The target is ribosomal RNA large subunit methyltransferase H from Bacteroidota.

Target sequence: MRIKLLLIGKTDDKNLRELISKYQNRLQHYVKFELEVIPELKNIKNFTRFQQKEKEGAFILNKLRATDHLVLFDEKGKAFRSLEFANWLQKKMNSGVKQLVFAIGGPYGFSESVYKKTMEKIALSKMTFSHQMIRLFAIEQFYRGFTILNKEPYHHE

Starting binder sequence: MELTPEQKERLEELLERYEEEDENGESFIKEFIRLLIEFAEENGDDDPIEVFHAIIHYFMDFMERRERR

Predicted structure:
Amino acid sequence: MRIKLLLIGKTDDKNLRELISKYQNRLQHYVKFELEVIPELKNIKNFTRFQQKEKEGAFILNKLRATDHLVLFDEKGKAFRSLEFANWLQKKMNSGVKQLVFAIGGPYGFSESVYKKTMEKIALSKMTFSHQMIRLFAIEQFYRGFTILNKEPYHHE
Amino acid sequence: MELTPEQKERLEELLERYEEEDENGESFIKEFIRLLIEFAEENGDDDPIEVFHAIIHYFMDFMERRERR
């Protein structure tokens, strides 16, 4: 099973980018993982929030293959504890899913078309974080999930 | 690795400010990353992943203890 994480626009903070890259490199040990950045819209100040979400949503949907399983990181999704998320990953691998595509929305969230296409939604925290910080929490959650499945000491306790 | 009691206190202060502030996502990111760098230096230039792992562990525990339900 492959995992792809779709981001809207580049990660702004250099140190945040470096930390994400370190997790990405470690994650490659456990799973075929790809991080893909969808370019930010040009002239964004000319769009309403609705228009921006719809355009970003169209780019997200355009990245999907017919057999891809779309999952959203969304505050309205299911909150997982680390062990529950590891078990969920194991179930996806056992089900024969070839590629999981996770998406993190832009600053205004996801369009209605993206919500209609998604199979599942996951909440990383009940707190509202910026879409930039969610990126770090997401990749750490993947790493933690796979270390649990491989009985590594990272998750501790 | 584990955070020192002083590092835990500094992290808690940041998290409490974040909960009280409505829309400082960019400010929180910069302050959070600054603490991570400072903790790594204080711990003898530990691997940032190990430092972040300790932070996220404490952060999740802290938020669970403070959750109103």
């Amino acid at each position: 099973m492959r995992i792809k994480l779709l981001l809207i626009g580049k990660t702004d903070d250099k140190n945040l980018r470096e930390l994400i890259s370190k997790y990405q490199n470690r994650l490659q040990h456990y799973v075929k993982f790809e991080l893909e950045v969808i370019p930010e819209l040009k002239n964004i100040k000319n769009f309403t929030r609705f228009q921006q979400k719809e355009k970003e949503g169209a780019f997200i949907l355009n990245k999907l293959r017919a057999t891809d399983h779309l999952v959203l990181f969304d505050e309205k999704g299911k909150a997982f504890r680390s062990l529950e998320f590891a078990n969920w990953l194991q179930k996806k691998m056992n089900s024969g899913v070839k590629q999981l595509v996770f998406a993190i929305g832009g600053p205004y969230g996801f369009s209605e078309s993206v919500y209609k296409k998604t199979m599942e939604k996951i909440a990383l925290s009940k707190m509202t974080f910026s879409h930039q910080m969610i990126r770090l929490f997401a990749i750490e959650q993947f790493y933690r999930g796979f270390t649990i499945l491989n009985k590594e000491p990272y998750h501790h306790e | 690795m584990e955070l020192t009691p002083e590092q835990k206190e500094r992290l808690e202060e940041l998290l409490e400010r974040y909960e009280e502030e409505d829309e400082n996502g960019e400010s929180f990111i910069k302050e959070f990353i600054r603490l991570l760098i400072e903790f790594a230096e204080e711990n003898g230039d530990d691997d940032p992943i190990e430092v972040f792992h300790a932070i996220i562990h404490y952060f999740m525990d802290f938020m669970e203890r403070r959750e109103r339900r």

All structures and outcomes here are model predictions, and none has been measured experimentally.

## Trial 1: M63R

In the M63R variant, the binder's predicted hold on the target is weaker than that of the starting design, our first baseline. M63, on the binder's third helix, packs against the target's M127. With arginine there, the binder cannot be placed reliably, perhaps because a charged group suits this greasy contact poorly.

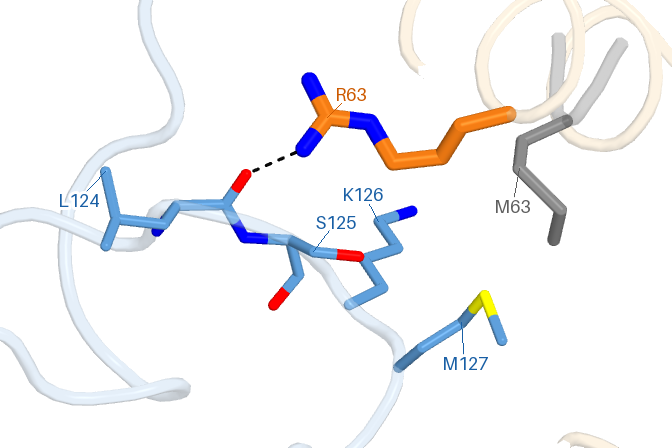
M63R near target residues L124 to M127, with the old side chain gray, the new one orange and the target's residues blue. Throughout, dashed lines are the polar contacts of just the one model drawn; the text counts only contacts that most of the models share.

## Trial 2: E19D+L36V+F52Y+F59N

With E19D+L36V+F52Y+F59N, the binder likely ranks far below the baseline. Its position becomes uncertain, so we have only the old contacts. Binder E19 rests on target M127, L36 grazes L19, and F59 covers M127 and F129. Binder F52 sits among the target's L19, Y23, L136, F137 and E140. Making both phenylalanines more polar could be costly, but no swap can be singled out.

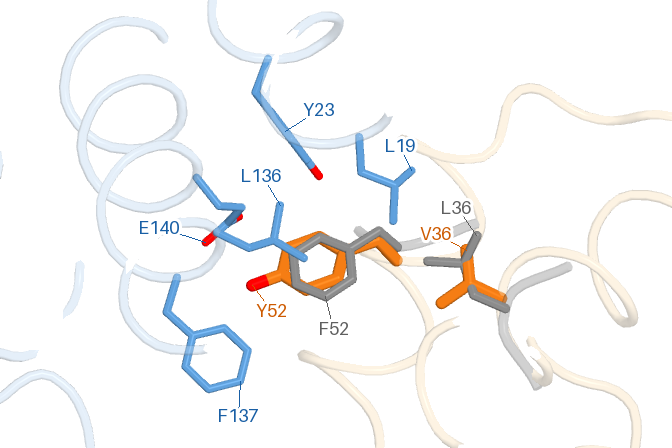
F52Y and L36V with target L19, Y23, L136, F137 and E140.

## Trial 3: M63I

Predicted affinity stays about level with M63I, and the baseline stands. Isoleucine packs on the target's M127 as methionine does. Set beside the arginine result, this suggests that the position wants a hydrophobic side chain but is flexible about shape.

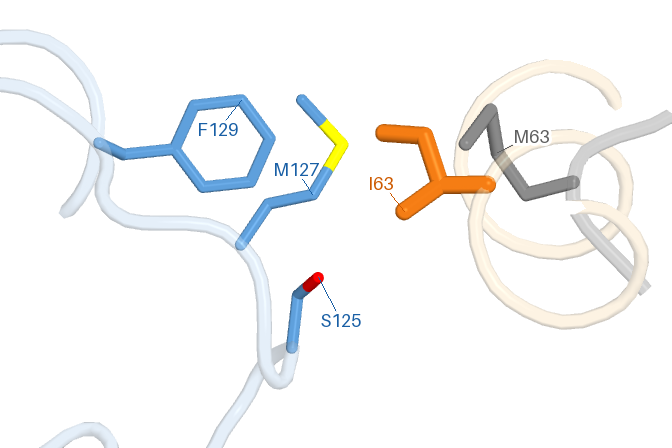
M63I beside target S125, M127 and F129.

## Trial 4: I37A+I56A

Given I37A+I56A, the target is expected to find the binder much the same partner, so neither swap is kept. Position 37, on helix 2, loses a marginal contact with target N15, while A56, on helix 3, still reaches target F137 and E140. New contacts may compensate: binder I49 and H53 form backbone-mediated hydrogen bonds with target Y23 and R144, respectively, and binder H57 meets target E157.

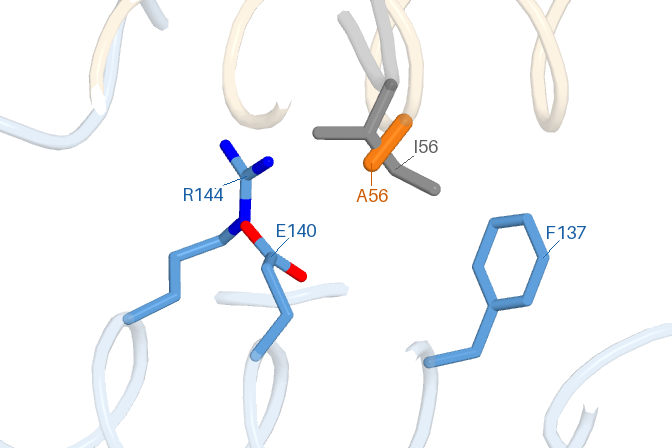
I56A with target F137, E140 and R144.

## Trial 5: F52E

The computed outcome of F52E is a large loss of binding, with no dependable placement of the binder. The swap removes the ring from the mostly hydrophobic pocket lined by target L19, Y23, L136 and F137. Glutamate would bury a negative charge there, near the target's own E140, which probably compounds the lost packing.

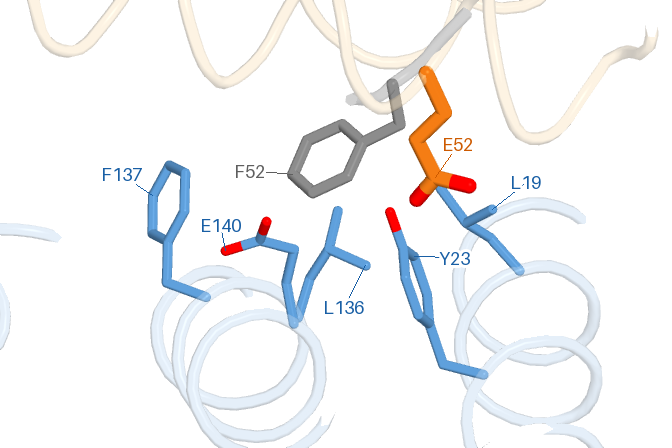
F52E laid onto the earlier design's pose, among target L19, Y23, L136, F137 and E140.

## Trial 6: I29V+H53R

The I29V+H53R variant performs better in the prediction and becomes the baseline. On helix 2, the smaller V29 keeps target M133 but loses L16 and Q132. On helix 3, histidine hydrogen-bonds to the target's Y154 backbone and packs on Y154 and H155. Arginine gives up H155 but also bonds to the P153 backbone. Its reach and hydrogen-bond donors plausibly suit this loop, though the two swaps share the credit.

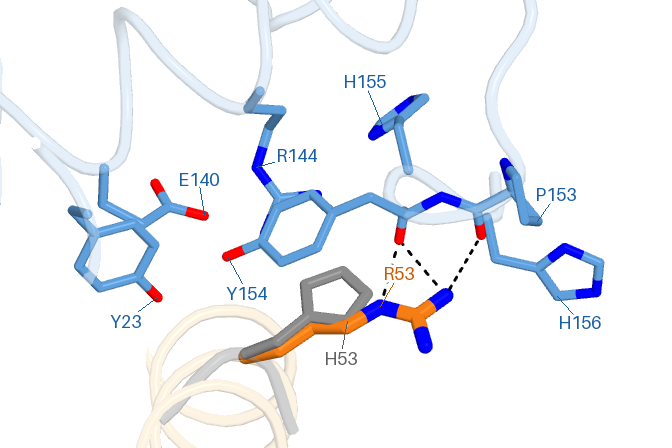
H53R with target Y23, E140, R144 and P153 to H156.

## Trial 7: I33M

I33M strengthens the binder's modelled hold and is carried forward. Isoleucine at this helix 2 position packs on target N15 and L16. Methionine keeps both and extends to L19, while binder V29 regains target L16. A longer, unbranched side chain seems to fit this face of the target's helix better.

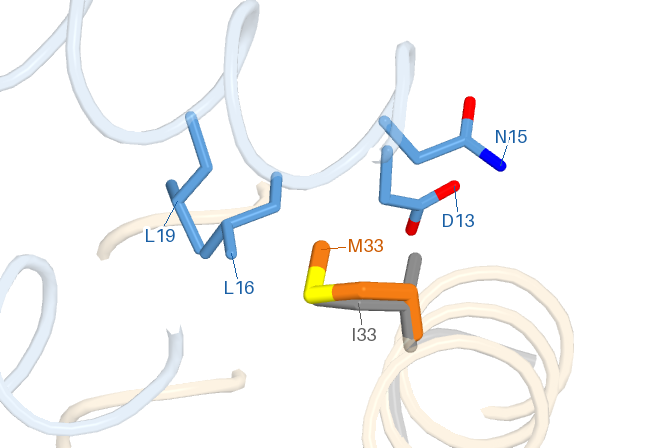
I33M with target D13, N15, L16 and L19.

## Trial 8: F59H

With F59H, the binder is predicted to rank far below the baseline. Histidine retains target M127 but loses F129, probably because a smaller, polar ring is a poor partner for phenylalanine. Other contacts shift too: binder P48 loses target K22, F52 loses L19, and R53 comes close to the like charge of target R144.

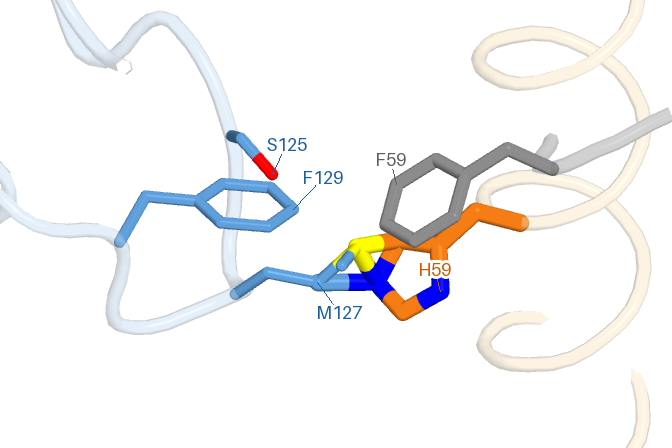
F59H beside target S125, M127 and F129.

## Trial 9: Y18F+E19L+G25D+A40G

Predicted affinity rises with Y18F+E19L+G25D+A40G, and all four enter the baseline. On helix 1, F18 gives up tyrosine's hydrogen bond to the target's T128 backbone, and position 19 trades packing on M127 for a glancing contact with F129. On helix 2, G25 only skims target S130, whereas D25 hydrogen-bonds to it and to the Q132 backbone. Position 40 makes no lasting contact either way.

Binder P48 also gains target L19, and F59 gains F137. The aspartate is an attractive explanation, but its effect is not isolated.

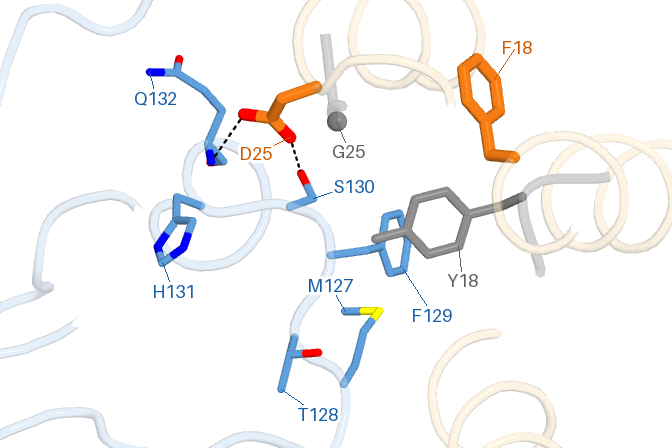
G25D and Y18F along target residues M127 to Q132.

## Trial 10: K30R+M33N

With K30R+M33N built in, the target is expected to find the binder a much looser partner. R30 loses lysine's faint contact with target D13. N33 hydrogen-bonds to D13 and keeps N15, but abandons L16 and L19. Binder L19 picks up target M127, while D25 loses its bond to S130 and I37 leaves N15. I suspect the new polar bond cannot repay the lost leucine packing, although this pair does not separate the swaps.

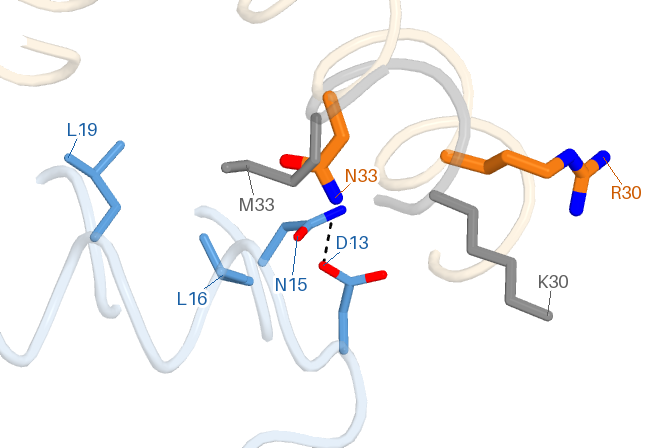
M33N and K30R with target D13, N15, L16 and L19.

## Trial 11: E50R

E50R brings no real change in computed binding and is not retained. Neither side chain at this helix 3 position stays in contact with the target, which probably explains why reversing the charge matters so little. Binder L19 gains target M127, without evident benefit.

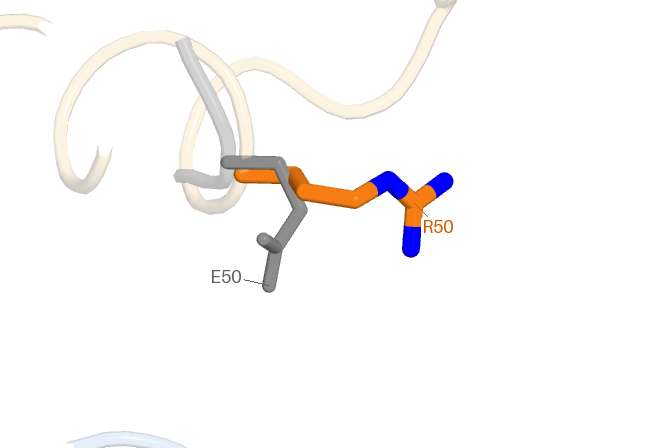
E50R, with no target residue close enough to be drawn.

## Trial 12: H57P

The H57P variant outperforms the baseline in the model and replaces it. Neither residue makes steady contact with the target. Elsewhere, binder F28 gains target S130 and R66 gains M127, while R53 loses its bond to the Y154 backbone and I56 loses F137. Proline usually strains a helix and may reposition helix 3, but these contacts do not explain the gain.

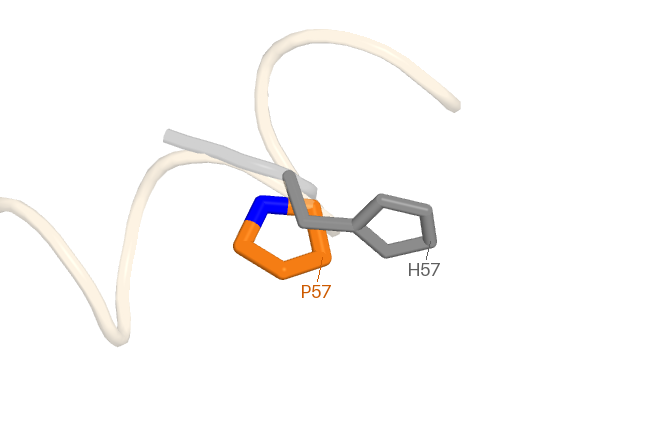
H57P, with no target residue near enough to show.

## Trial 13: D25I+L36F+R53M+E67I

In the D25I+L36F+R53M+E67I variant, the predicted hold is far weaker, and no trustworthy arrangement of the complex emerges. In the baseline, binder D25 hydrogen-bonds to target S130, R53 to H156, and E67 to the K126 backbone. Their nonpolar replacements cannot make side-chain hydrogen bonds, and F36 adds bulk where leucine just brushes target L19. Any of these could contribute.

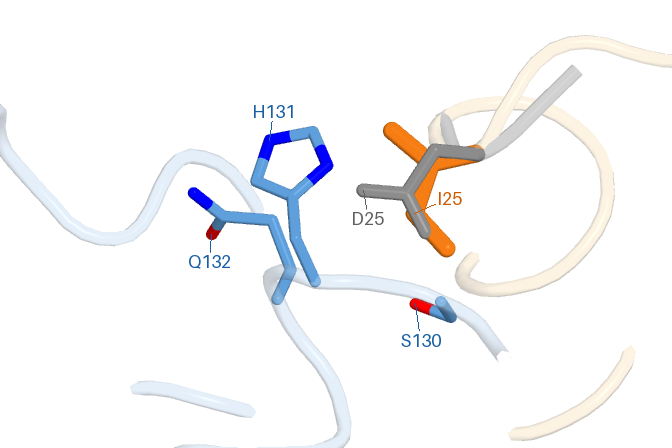
D25I laid onto the earlier design's pose, beside target S130, H131 and Q132.

## Trial 14: I56F

With I56F, the binder likely ranks below the baseline. Position 56 exchanges target E140 for F137 and R144, and binder R53 gains a bond to the target's P153 backbone, but F52 loses target L19. Since alanine was tolerated here alongside I37A, bulk may be the problem, with the new ring unsettling F52 one helical turn away.

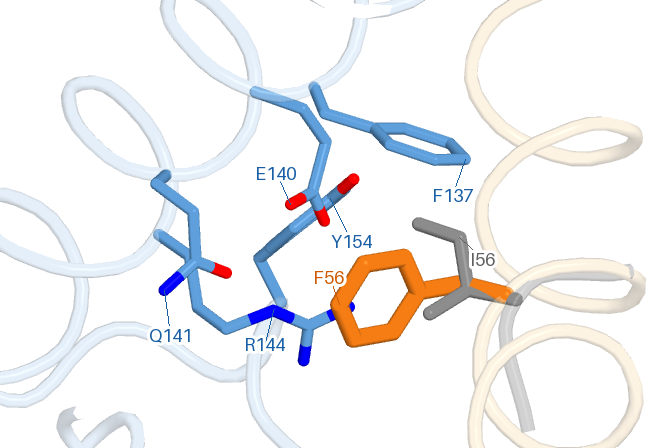
I56F with target F137, E140, Q141, R144 and Y154.

## Trial 15: K30R

Predicted affinity is essentially flat with K30R, so lysine stays. Both side chains are positive, and both only graze the target's D13. This points to M33N as the likely cause of the loss in trial 10, although the baseline has since gained P57.

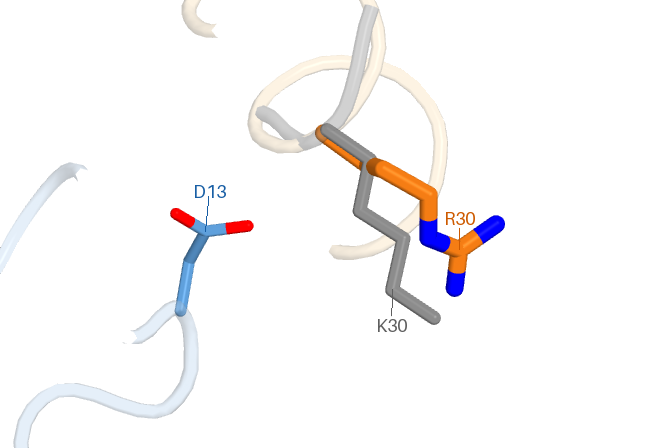
K30R near target D13.

## Trial 16: M33W+I56T+F59Y+R66M

The target is expected to find M33W+I56T+F59Y+R66M about as good a partner as the baseline, which stays. W33 keeps target N15 and L19 but loses L16, and T56 trades E140 for F137. Y59 holds F129 and F137 and adds M133, while M66 packs on M127 as arginine does.

Binder D25 and V29 gain contacts with target Q132, and M60 with F137, while I37 loses N15. Large, mostly hydrophobic side chains seem acceptable at 33 and 59, though gains and losses may cancel.

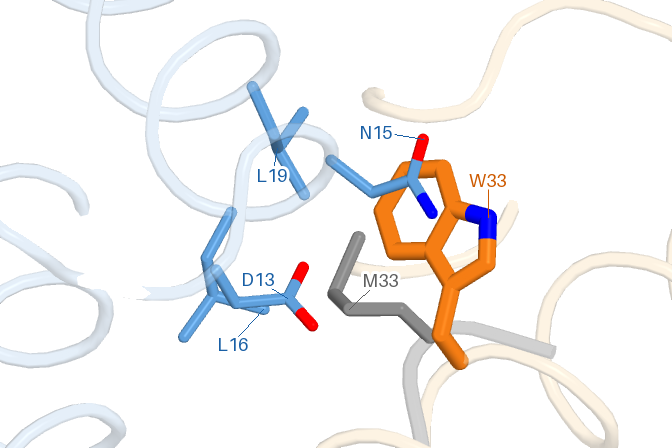
M33W with target D13, N15, L16 and L19.

## Trial 17: R53I

The modelled outcome of R53I is a loss of binding. Arginine packs on target Y154 and H156 and hydrogen-bonds to H156. Isoleucine packs on Y154 and H155 but offers no such bond. Histidine and arginine both bond to this loop, which suggests that packing alone serves it less well.

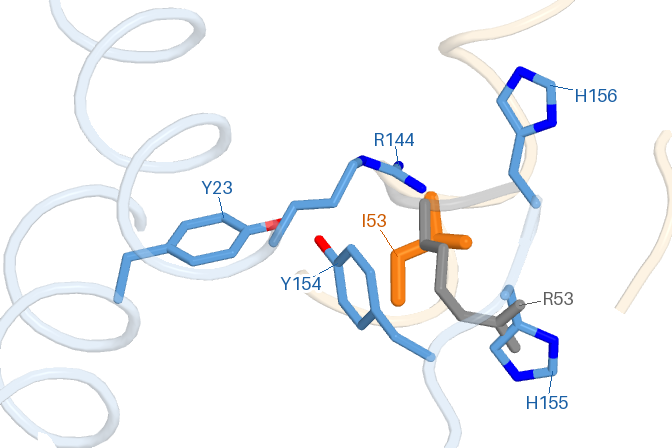
R53I with target Y23, R144, Y154, H155 and H156.

## The final design and what the target wants

The best design is the baseline from trial 12, carrying Y18F+E19L+G25D+I29V+I33M+A40G+H53R+H57P. It is predicted to bind far better than the start, with a confidently modelled interface.

Final binder sequence: MELTPEQKERLEELLERFLEEDENDESFVKEFMRLLIEFGEENGDDDPIEVFRAIIPYFMDFMERRERR

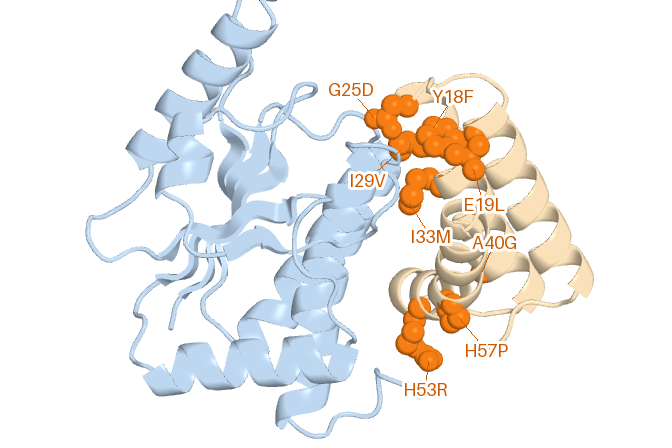
The whole final complex, with the target pale blue, the binder pale orange and side chains that differ from the start as orange spheres.

The predictions favor a hydrophobic center. On the binder, that means phenylalanine at 52 for the target's L19, Y23, L136 and F137 pocket, a large aromatic at 59 against F129 and F137, methionine at 33 across N15, L16 and L19, and methionine or isoleucine at 63 against M127. Binder F28, V29 and F32 also cover target M133, and P48 and I49 lie against K22, though none was varied alone.

Around that center, they favor polar partners for the target's loops: a long hydrogen-bond donor at binder position 53 for the Y154 to H156 stretch and, less certainly, aspartate at 25 for S130. Binder E67 bonds to the target's K126 backbone and D47 forms a salt bridge with R26, but their individual worth is untested. Positions 30 and 50 appear tolerant, and the benefit of proline at 57 remains unexplained.

The predictions argue against charge at binder positions 52 and 63, small polar side chains at 59 and probably 33, a bulky ring at 56, and a purely hydrophobic residue at 53.